# Substitutions in a minibinder against Sb8

The target, Sb8: MPFPTLELLRQQCRIDSDNHTEDDLLDNYARAAIKRVENYLNRRLYEQAVPEGDPDGLLATDDVTLAIMLAVGYWYENREAQTLPTGFKALLEPYRFIPL

The starting binder: SSEEAAIAYLKFLVEKLAEVIGYTKQSIKDSGGKDKEAKAVLKFLLRSHKKVSAKYKKDAAEFAARQ

Here is the predicted structure of the unmutated complex.
């Protein structure tokens, strides 16, 4: 599953498909959500393939993409919120990198 | 088919939203009902779950009617 597109993010936030005035905001939220997910997992996220130079990287899965979408949707509706909610972290828990 | 795949994805979303709702409810319970952010998150999740569930039901019924 790739990272969410602007079209999907507009749909999540109930923004008309032809209304591009908030695209920069949505893009900023998506990048912030990706970063917070990476920090929580202790892994870099990739859309296509995990490069050999980063063997601890994670190819985005449906659960990860959903967490990003929900985070963007939640922050869009609750502009004072800036953290991943605990329920979203629980969705991500199976994917956390645990050092040996 | 691509329509069957889209309906399966909606079912996946319904199930995962229910799971995240459960996690959020547990967080509220663990806080003794004092986690204001988790309550706001729960309200958002319940609305999202209702919307996705309705779309899944509608799309699945329409697909079945065309078979």
């Amino acid at each position: 599953m790739p990272f969410p597109t602007l079209e999907l993010l507009r749909q999540q936030c109930r923004i008309d498909s032809d209304n591009h005035t908030e695209d920069d905001l949505l893009d900023n939220y998506a990048r912030a959500a990706i970063k917070r997910v990476e920090n929580y997992l202790n892994r870099r996220l990739y859309e296509q393939a995990v490069p050999e130079g980063d063997p601890d990287g994670l190819l985005a899965t449906d659960d990860v993409t959903l967490a990003i979408m929900l985070a963007v949707g939640y922050w869009y509706e609750n502009r004072e919120a800036q953290t991943l909610p605990t329920g979203f972290k629980a969705l991500l828990e199976p994917y956390r990198f645990i050092p040996l | 088919s691509s329509e069957e795949a889209a309906i399966a994805y909606l079912k996946f979303l319904v199930e995962k939203l229910a799971e995240v709702i459960g996690y959020t409810k547990q967080s509220i319970k663990d806080s003794g009902g004092k986690d204001k952010e988790a309550k706001a998150v729960l309200k958002f999740l319940l609305r999202s779950h209702k919307k996705v569930s309705a779309k899944y039901k509608k799309d699945a019924a329409e697909f079945a009617a065309r078979q």

All structures and outcomes here are a computer model's predictions, and none has been tested by experiment.

1. What does isoleucine in place of Leu45, on the binder's second helix, do? The variant is predicted to bind worse than its parent, the best design so far and here the starting one. Leu45 rests against the target's Phe88, whereas the variant cannot be placed reliably. The two side chains are the same size, so shape may be what matters.

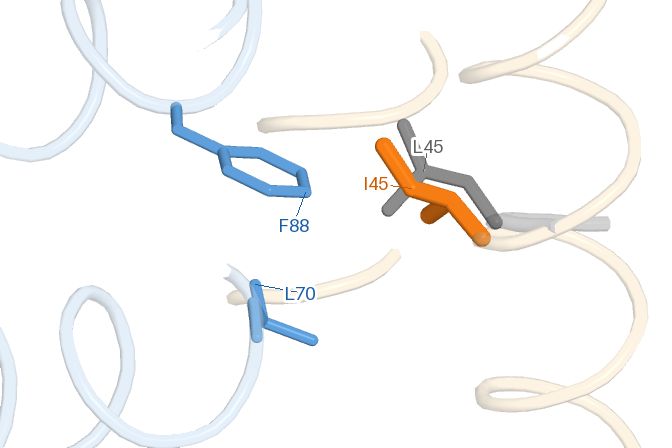
Isoleucine in place of Leu45 beside target Leu70 and Phe88, with the old side chain gray, the new one orange and target residues blue. Throughout, dashed lines are the polar contacts of just the one model drawn; the text counts only contacts that most of the models share.

2. How does the binder fare with isoleucine in place of Val20 and asparagine in place of Glu37? It is less likely to bind, by the model. Val20, on the first helix, meets target Gly87, Phe88 and Leu91, while Glu37, on the second, hydrogen-bonds to target Thr83. No dependable complex emerges, and either substitution could be responsible.

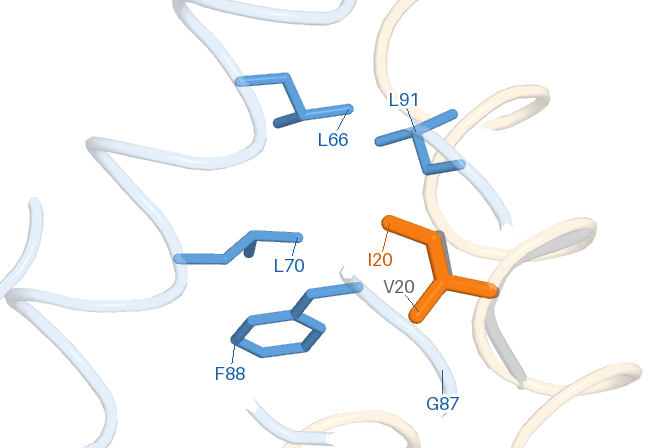
Isoleucine in place of Val20, overlaid on the parent's pose, with target Leu66, Leu70, Gly87, Phe88 and Leu91.

3. What about lysine in place of Leu17 with leucine in place of Phe44? The pair is predicted to be harmful. Leu17, on the first helix, touches target Leu70, and Phe44, on the second, covers target Gly73, Tyr74 and Glu77. The variant's placement is uncertain. A charge in nonpolar surroundings and the loss of a broad ring are both plausible costs.

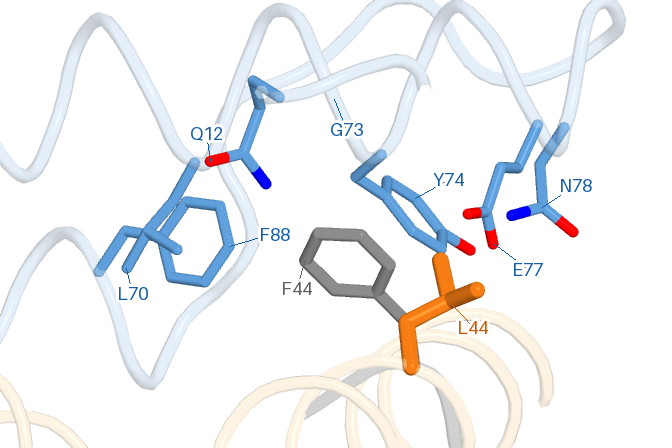
Leucine in place of Phe44, overlaid on the parent's pose, near target Gly73, Tyr74 and Glu77.

4. Does aspartate in place of Glu19 change anything? It is predicted to be harmless, but no improvement, so the parent stays. This first-helix glutamate only grazes target Leu91, and the shorter aspartate makes no lasting contact, suggesting there is little to lose.

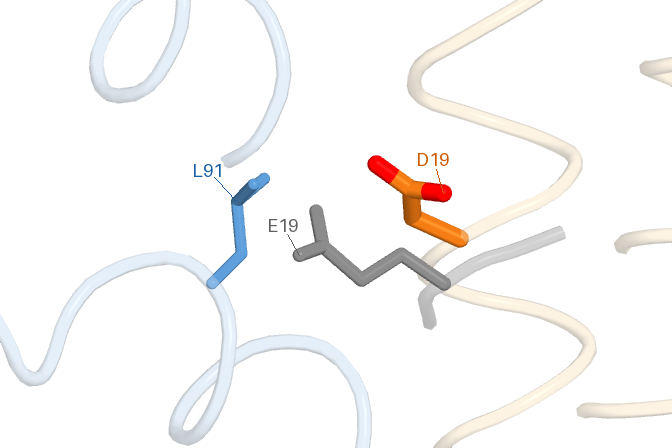
Aspartate in place of Glu19, with target Leu91.

5. What follows from valine in place of Ala40, on the second helix? Predicted binding is about the same, and the parent is retained. Alanine brushes target Tyr74, and valine merely brushes both it and Asn78. Elsewhere, binder Leu45 reaches target Leu70 and binder Ser48 hydrogen-bonds to target Gln12, while binder Ser27 leaves target Thr86.

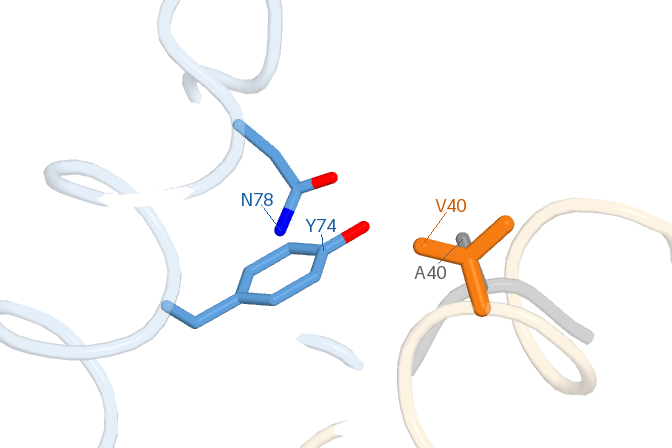
Valine in place of Ala40, with target Tyr74 and Asn78.

6. How do leucine in place of Val20 and isoleucine in place of Tyr23 work together? This variant is predicted to bind worse. In the parent, these first-helix neighbours cover target Gly87, Phe88, Ala90 and Leu91 between them. The variant has no trustworthy pose, so keeping both positions hydrophobic appears not to be enough.

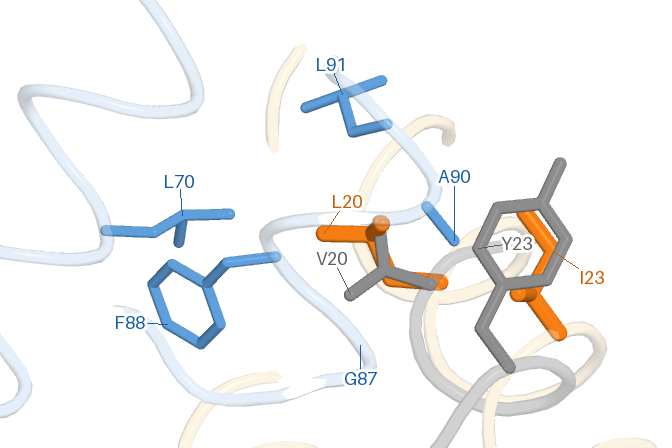
Leucine in place of Val20 and isoleucine in place of Tyr23, near target Gly87, Phe88, Ala90 and Leu91.

7. What happens with isoleucine in place of Lys16 and arginine in place of Glu37? By the model, binding becomes less likely. Lys16, on the first helix, forms a salt bridge with target Asp63 and leans on target Leu66, while Glu37 hydrogen-bonds to target Thr83. Isoleucine has no charge and arginine is a poor hydrogen-bond acceptor, but the new complex is uncertain and neither effect is isolated.

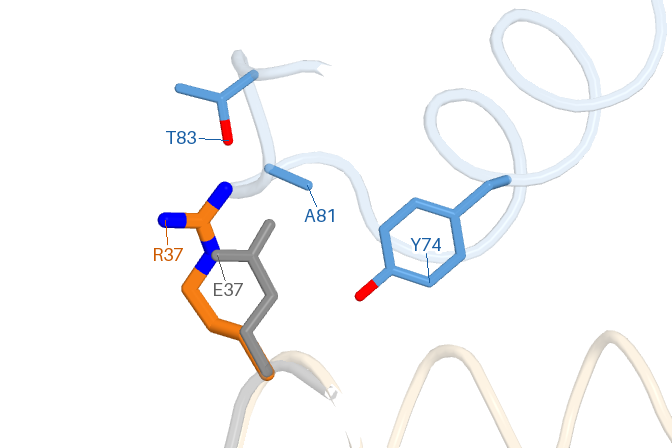
Arginine in place of Glu37, overlaid on the parent's pose, with target Tyr74, Ala81 and Thr83.

8. And leucine in place of Val41 with asparagine in place of Leu45? Together they are predicted to be harmful. These second-helix residues both touch target Phe88, and Val41 also meets target Tyr74 and Pro85. The model finds no convincing arrangement for the variant, perhaps because of added bulk, a polar amide in an oily patch, or both.

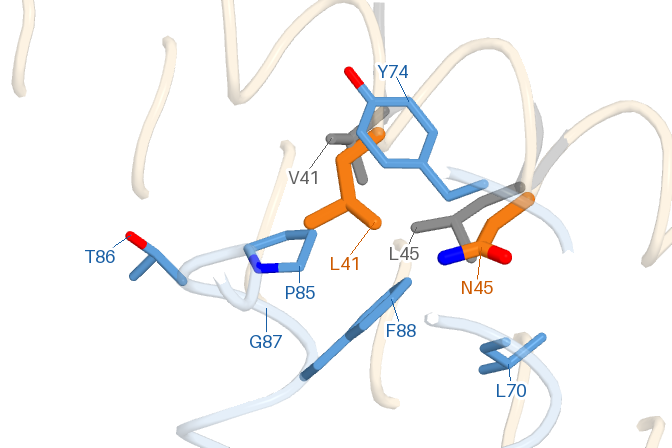
Leucine in place of Val41 and asparagine in place of Leu45, overlaid on the parent's pose, near target Tyr74, Pro85 and Phe88.

9. What does leucine in place of Val20 do alone? The binder is predicted to bind worse. Valine's fit against target Gly87, Phe88 and Leu91 gives way to an unreliable pose, even with binder Tyr23 intact. The space probably suits a smaller side chain than leucine.

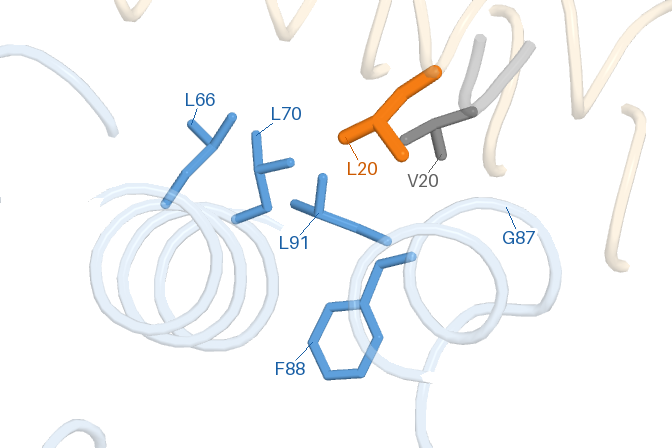
Leucine in place of Val20, with target Leu66, Leu70, Gly87, Phe88 and Leu91.

10. What comes of aspartate in place of Lys51, on the second helix? The variant is predicted to bind better and becomes the parent. Lysine hardly reaches target Arg14, whereas aspartate forms a salt bridge with it, presumably turning repulsion into attraction. The binder also gains packing from Arg47 to target Arg14 and from Lys55 to target Gln11, plus a hydrogen bond from Ser48 to target Gln12.

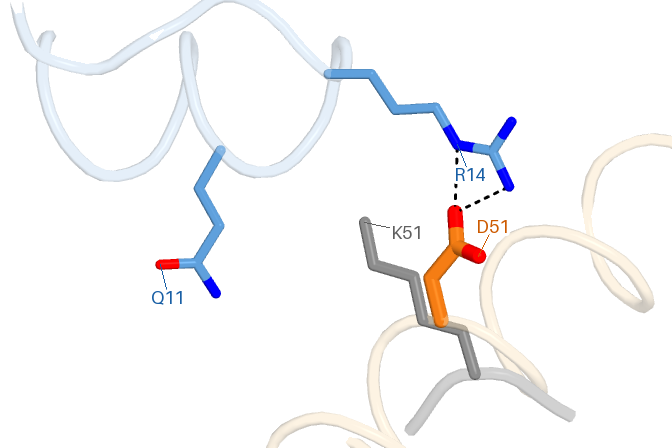
Aspartate in place of Lys51, with target Gln11 and Arg14.

11. Does isoleucine in place of Leu17 make a difference? It is predicted to be helpful and is carried forward. Both side chains lie against target Leu70, so that contact does not explain the gain. A subtle repositioning may contribute, since binder Val20 regains contact with target Gly87 and binder Arg47 now hydrogen-bonds to the backbone of target Gln12.

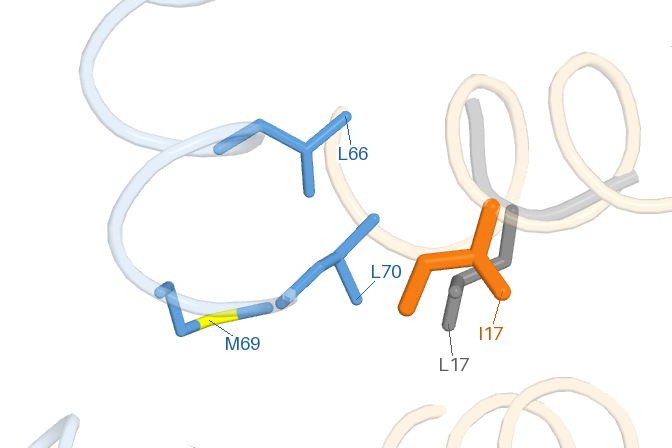
Isoleucine in place of Leu17, with target Leu66, Met69 and Leu70.

12. How does the design respond to valine in place of Phe12 and arginine in place of Lys16? It is less likely to bind, by the model. Arginine preserves lysine's salt bridge with target Asp63 and contact with target Leu66. Phe12, a turn earlier on the first helix, rests on target Asp62, but valine finds no steady partner. The missing ring is the likelier cause, though it is not tested alone.

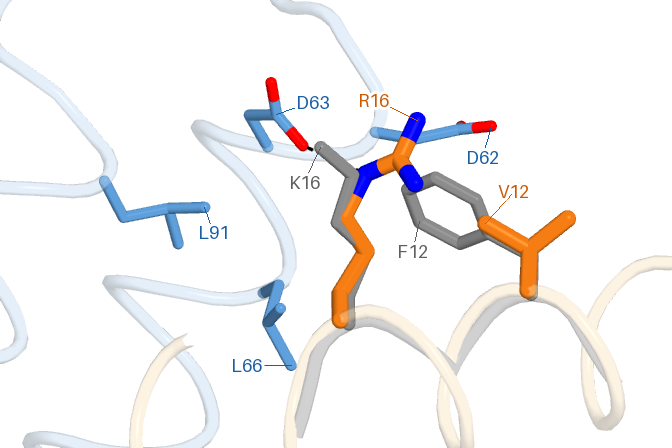
Valine in place of Phe12 and arginine in place of Lys16, near target Asp62, Asp63 and Leu66.

13. What about histidine in place of Lys16? The substitution is predicted to be harmful. Lysine pairs with target Asp63 and lies along target Leu66, while histidine only skims them. Being shorter and mostly uncharged, it may lack the reach or the attraction.

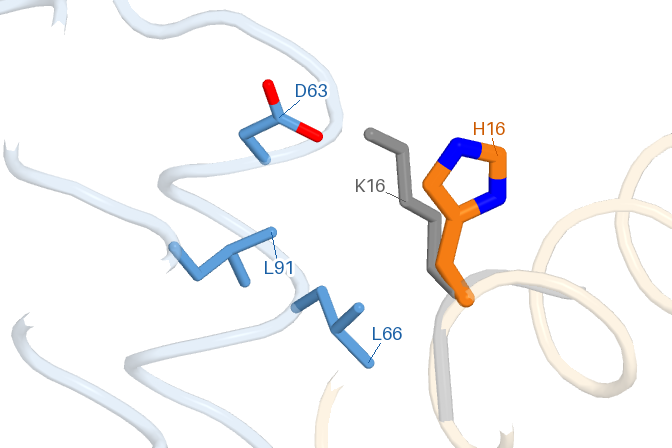
Histidine in place of Lys16, with target Asp63, Leu66 and Leu91.

14. What do phenylalanine in place of Tyr9 and glutamine in place of Leu13 do on the first helix? The model makes this variant more likely to bind, and it becomes the parent. Tyr9 touches target Leu8, whereas phenylalanine settles among target Met1, Asp62, Thr65 and Met69. Position 13 shifts from target Met69 to Leu66. Binder Phe12 gains target Asp63 and Leu66, and binder Lys16 trades its salt bridge for packing against target Leu91. Meanwhile, binder Val20 and Tyr23 lose target Leu70 and Gly87, respectively. Broader ring packing may outweigh the losses, but neither substitution can be credited alone.

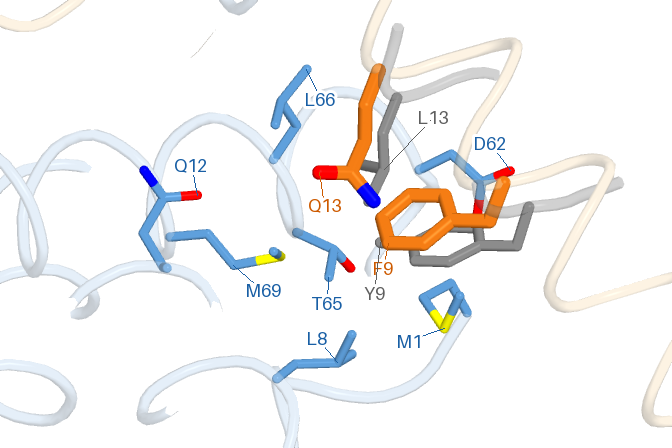
Phenylalanine in place of Tyr9 and glutamine in place of Leu13, near target Met1, Leu8, Asp62, Thr65, Leu66 and Met69.

15. How do tyrosine in place of Phe44 and lysine in place of Val52 fare on the second helix? The variant is predicted to bind about as well as the parent, which stays. Tyrosine keeps the ring's packing with target Leu70, Gly73, Tyr74 and Phe88, but not Glu77, and hydrogen-bonds to target Gln12 and the backbone of Leu70 and Tyr74. Val52 has no regular partner, while lysine bonds to target Gln12. Binder Lys55 loses target Gln11. The new hydrogen bonds may only offset lost packing and displaced water.

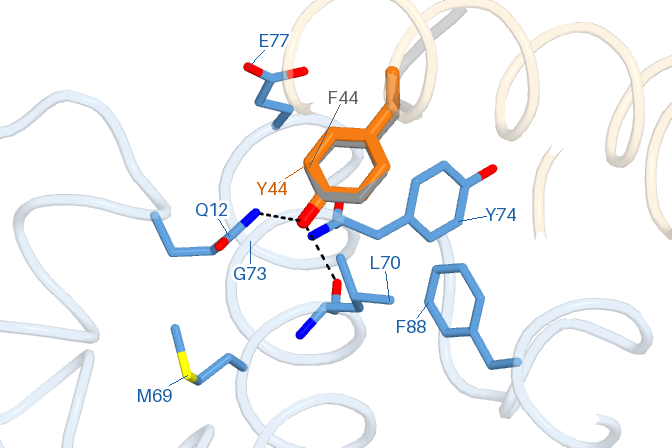
Tyrosine in place of Phe44, near target Gln12, Leu70, Gly73, Tyr74 and Phe88.

16. What is the effect of tyrosine in place of Val20? Predicted binding is worse. The ring meets target Leu70 and Leu91 but gives up valine's hold on target Gly87 and Phe88. Binder Lys16 swings from target Leu91 back to its salt bridge with Asp63, while binder Val41 and Leu45 lose target Phe88 and Leu70, respectively. The extra bulk seems to disturb the neighbouring helix too.

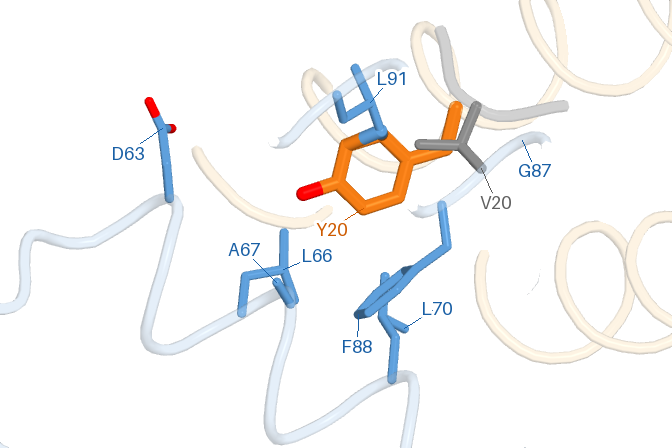
Tyrosine in place of Val20, near target Leu70, Gly87, Phe88 and Leu91.

17. Does tyrosine in place of Lys55 matter? It is predicted to be harmless, with no gain, and is not kept. Either side chain rests against target Gln11, so this second-helix contact apparently needs no positive charge.

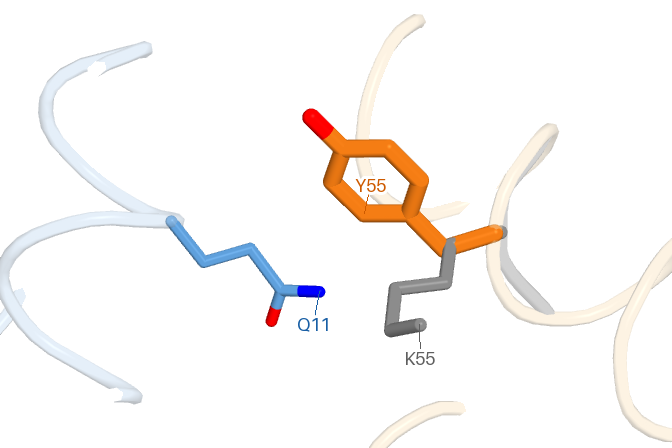
Tyrosine in place of Lys55, with target Gln11.

18. What results from lysine in place of Phe44 and aspartate in place of Arg47? The variant is far less likely to bind, by the model. Phe44 spans the patch around target Gly73. Arg47, a turn away, forms a salt bridge with target Glu77, bonds to the backbone of target Gln12 and touches target Arg14. No credible pose remains. Burying lysine and setting an acid near target Glu77 could each be costly.

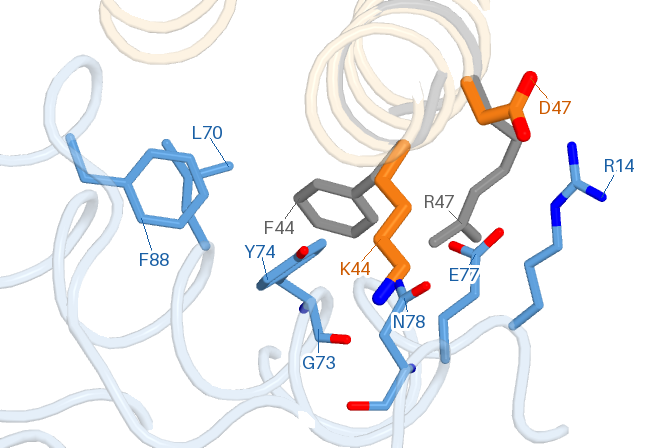
Lysine in place of Phe44 and aspartate in place of Arg47, overlaid on the parent's pose, near target Arg14, Gly73, Tyr74 and Glu77.

19. And methionine in place of Arg47? Predicted binding is essentially unchanged, so the parent stands. Methionine lies against target Arg14 and Glu77 without arginine's salt bridge or backbone hydrogen bond. Removing a positive charge from beside target Arg14 may compensate.

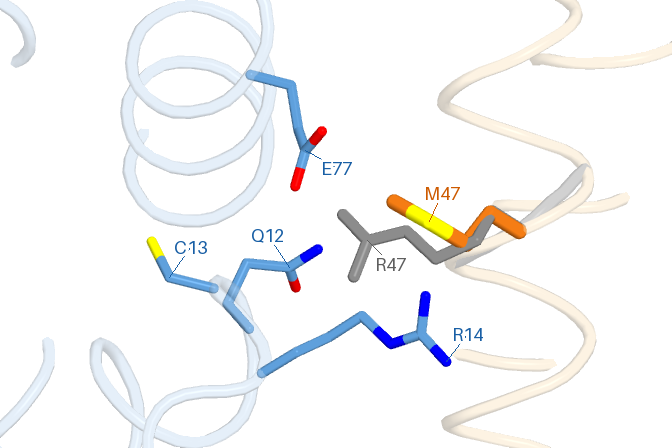
Methionine in place of Arg47, with target Gln12, Cys13, Arg14 and Glu77.

The best design is variant 14, which carries Phe9, Gln13, Ile17 and Asp51. It has a confidently modelled interface and is predicted to bind far better than the starting binder.

Its sequence: SSEEAAIAFLKFQVEKIAEVIGYTKQSIKDSGGKDKEAKAVLKFLLRSHKDVSAKYKKDAAEFAARQ

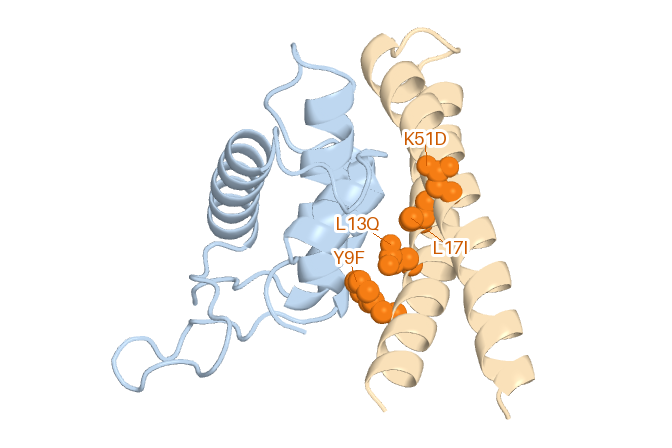
The final complex, with Sb8 pale blue, the binder pale orange and the side chains that differ from the start as orange spheres.

What does Sb8 want from a binder? The predictions favor closely fitted nonpolar side chains over its Leu70, Tyr74, Phe88 and Leu91. The binder supplies isoleucine at 17, valine at 20 and 41, leucine at 45 and an aromatic ring at 44. Its Phe9, Phe12, Gln13 and long Lys16 extend the interface around target Asp62, Leu66 and Met69, while its Tyr23 and Glu37 meet target Ala90 and Thr83, respectively. An acid is favored at binder position 51, opposite target Arg14, with binder Ser48 bonding to target Gln12 nearby. Binder positions 19, 40, 47 and 55 each tolerate an alternative.

In the binder, the predictions argue against enlarging Val20, or putting isoleucine at 45 or histidine at 16. On evidence from paired substitutions only, they also disfavor removing the rings at 12, 23 and 44, or bringing charged or amide side chains into the nonpolar centre.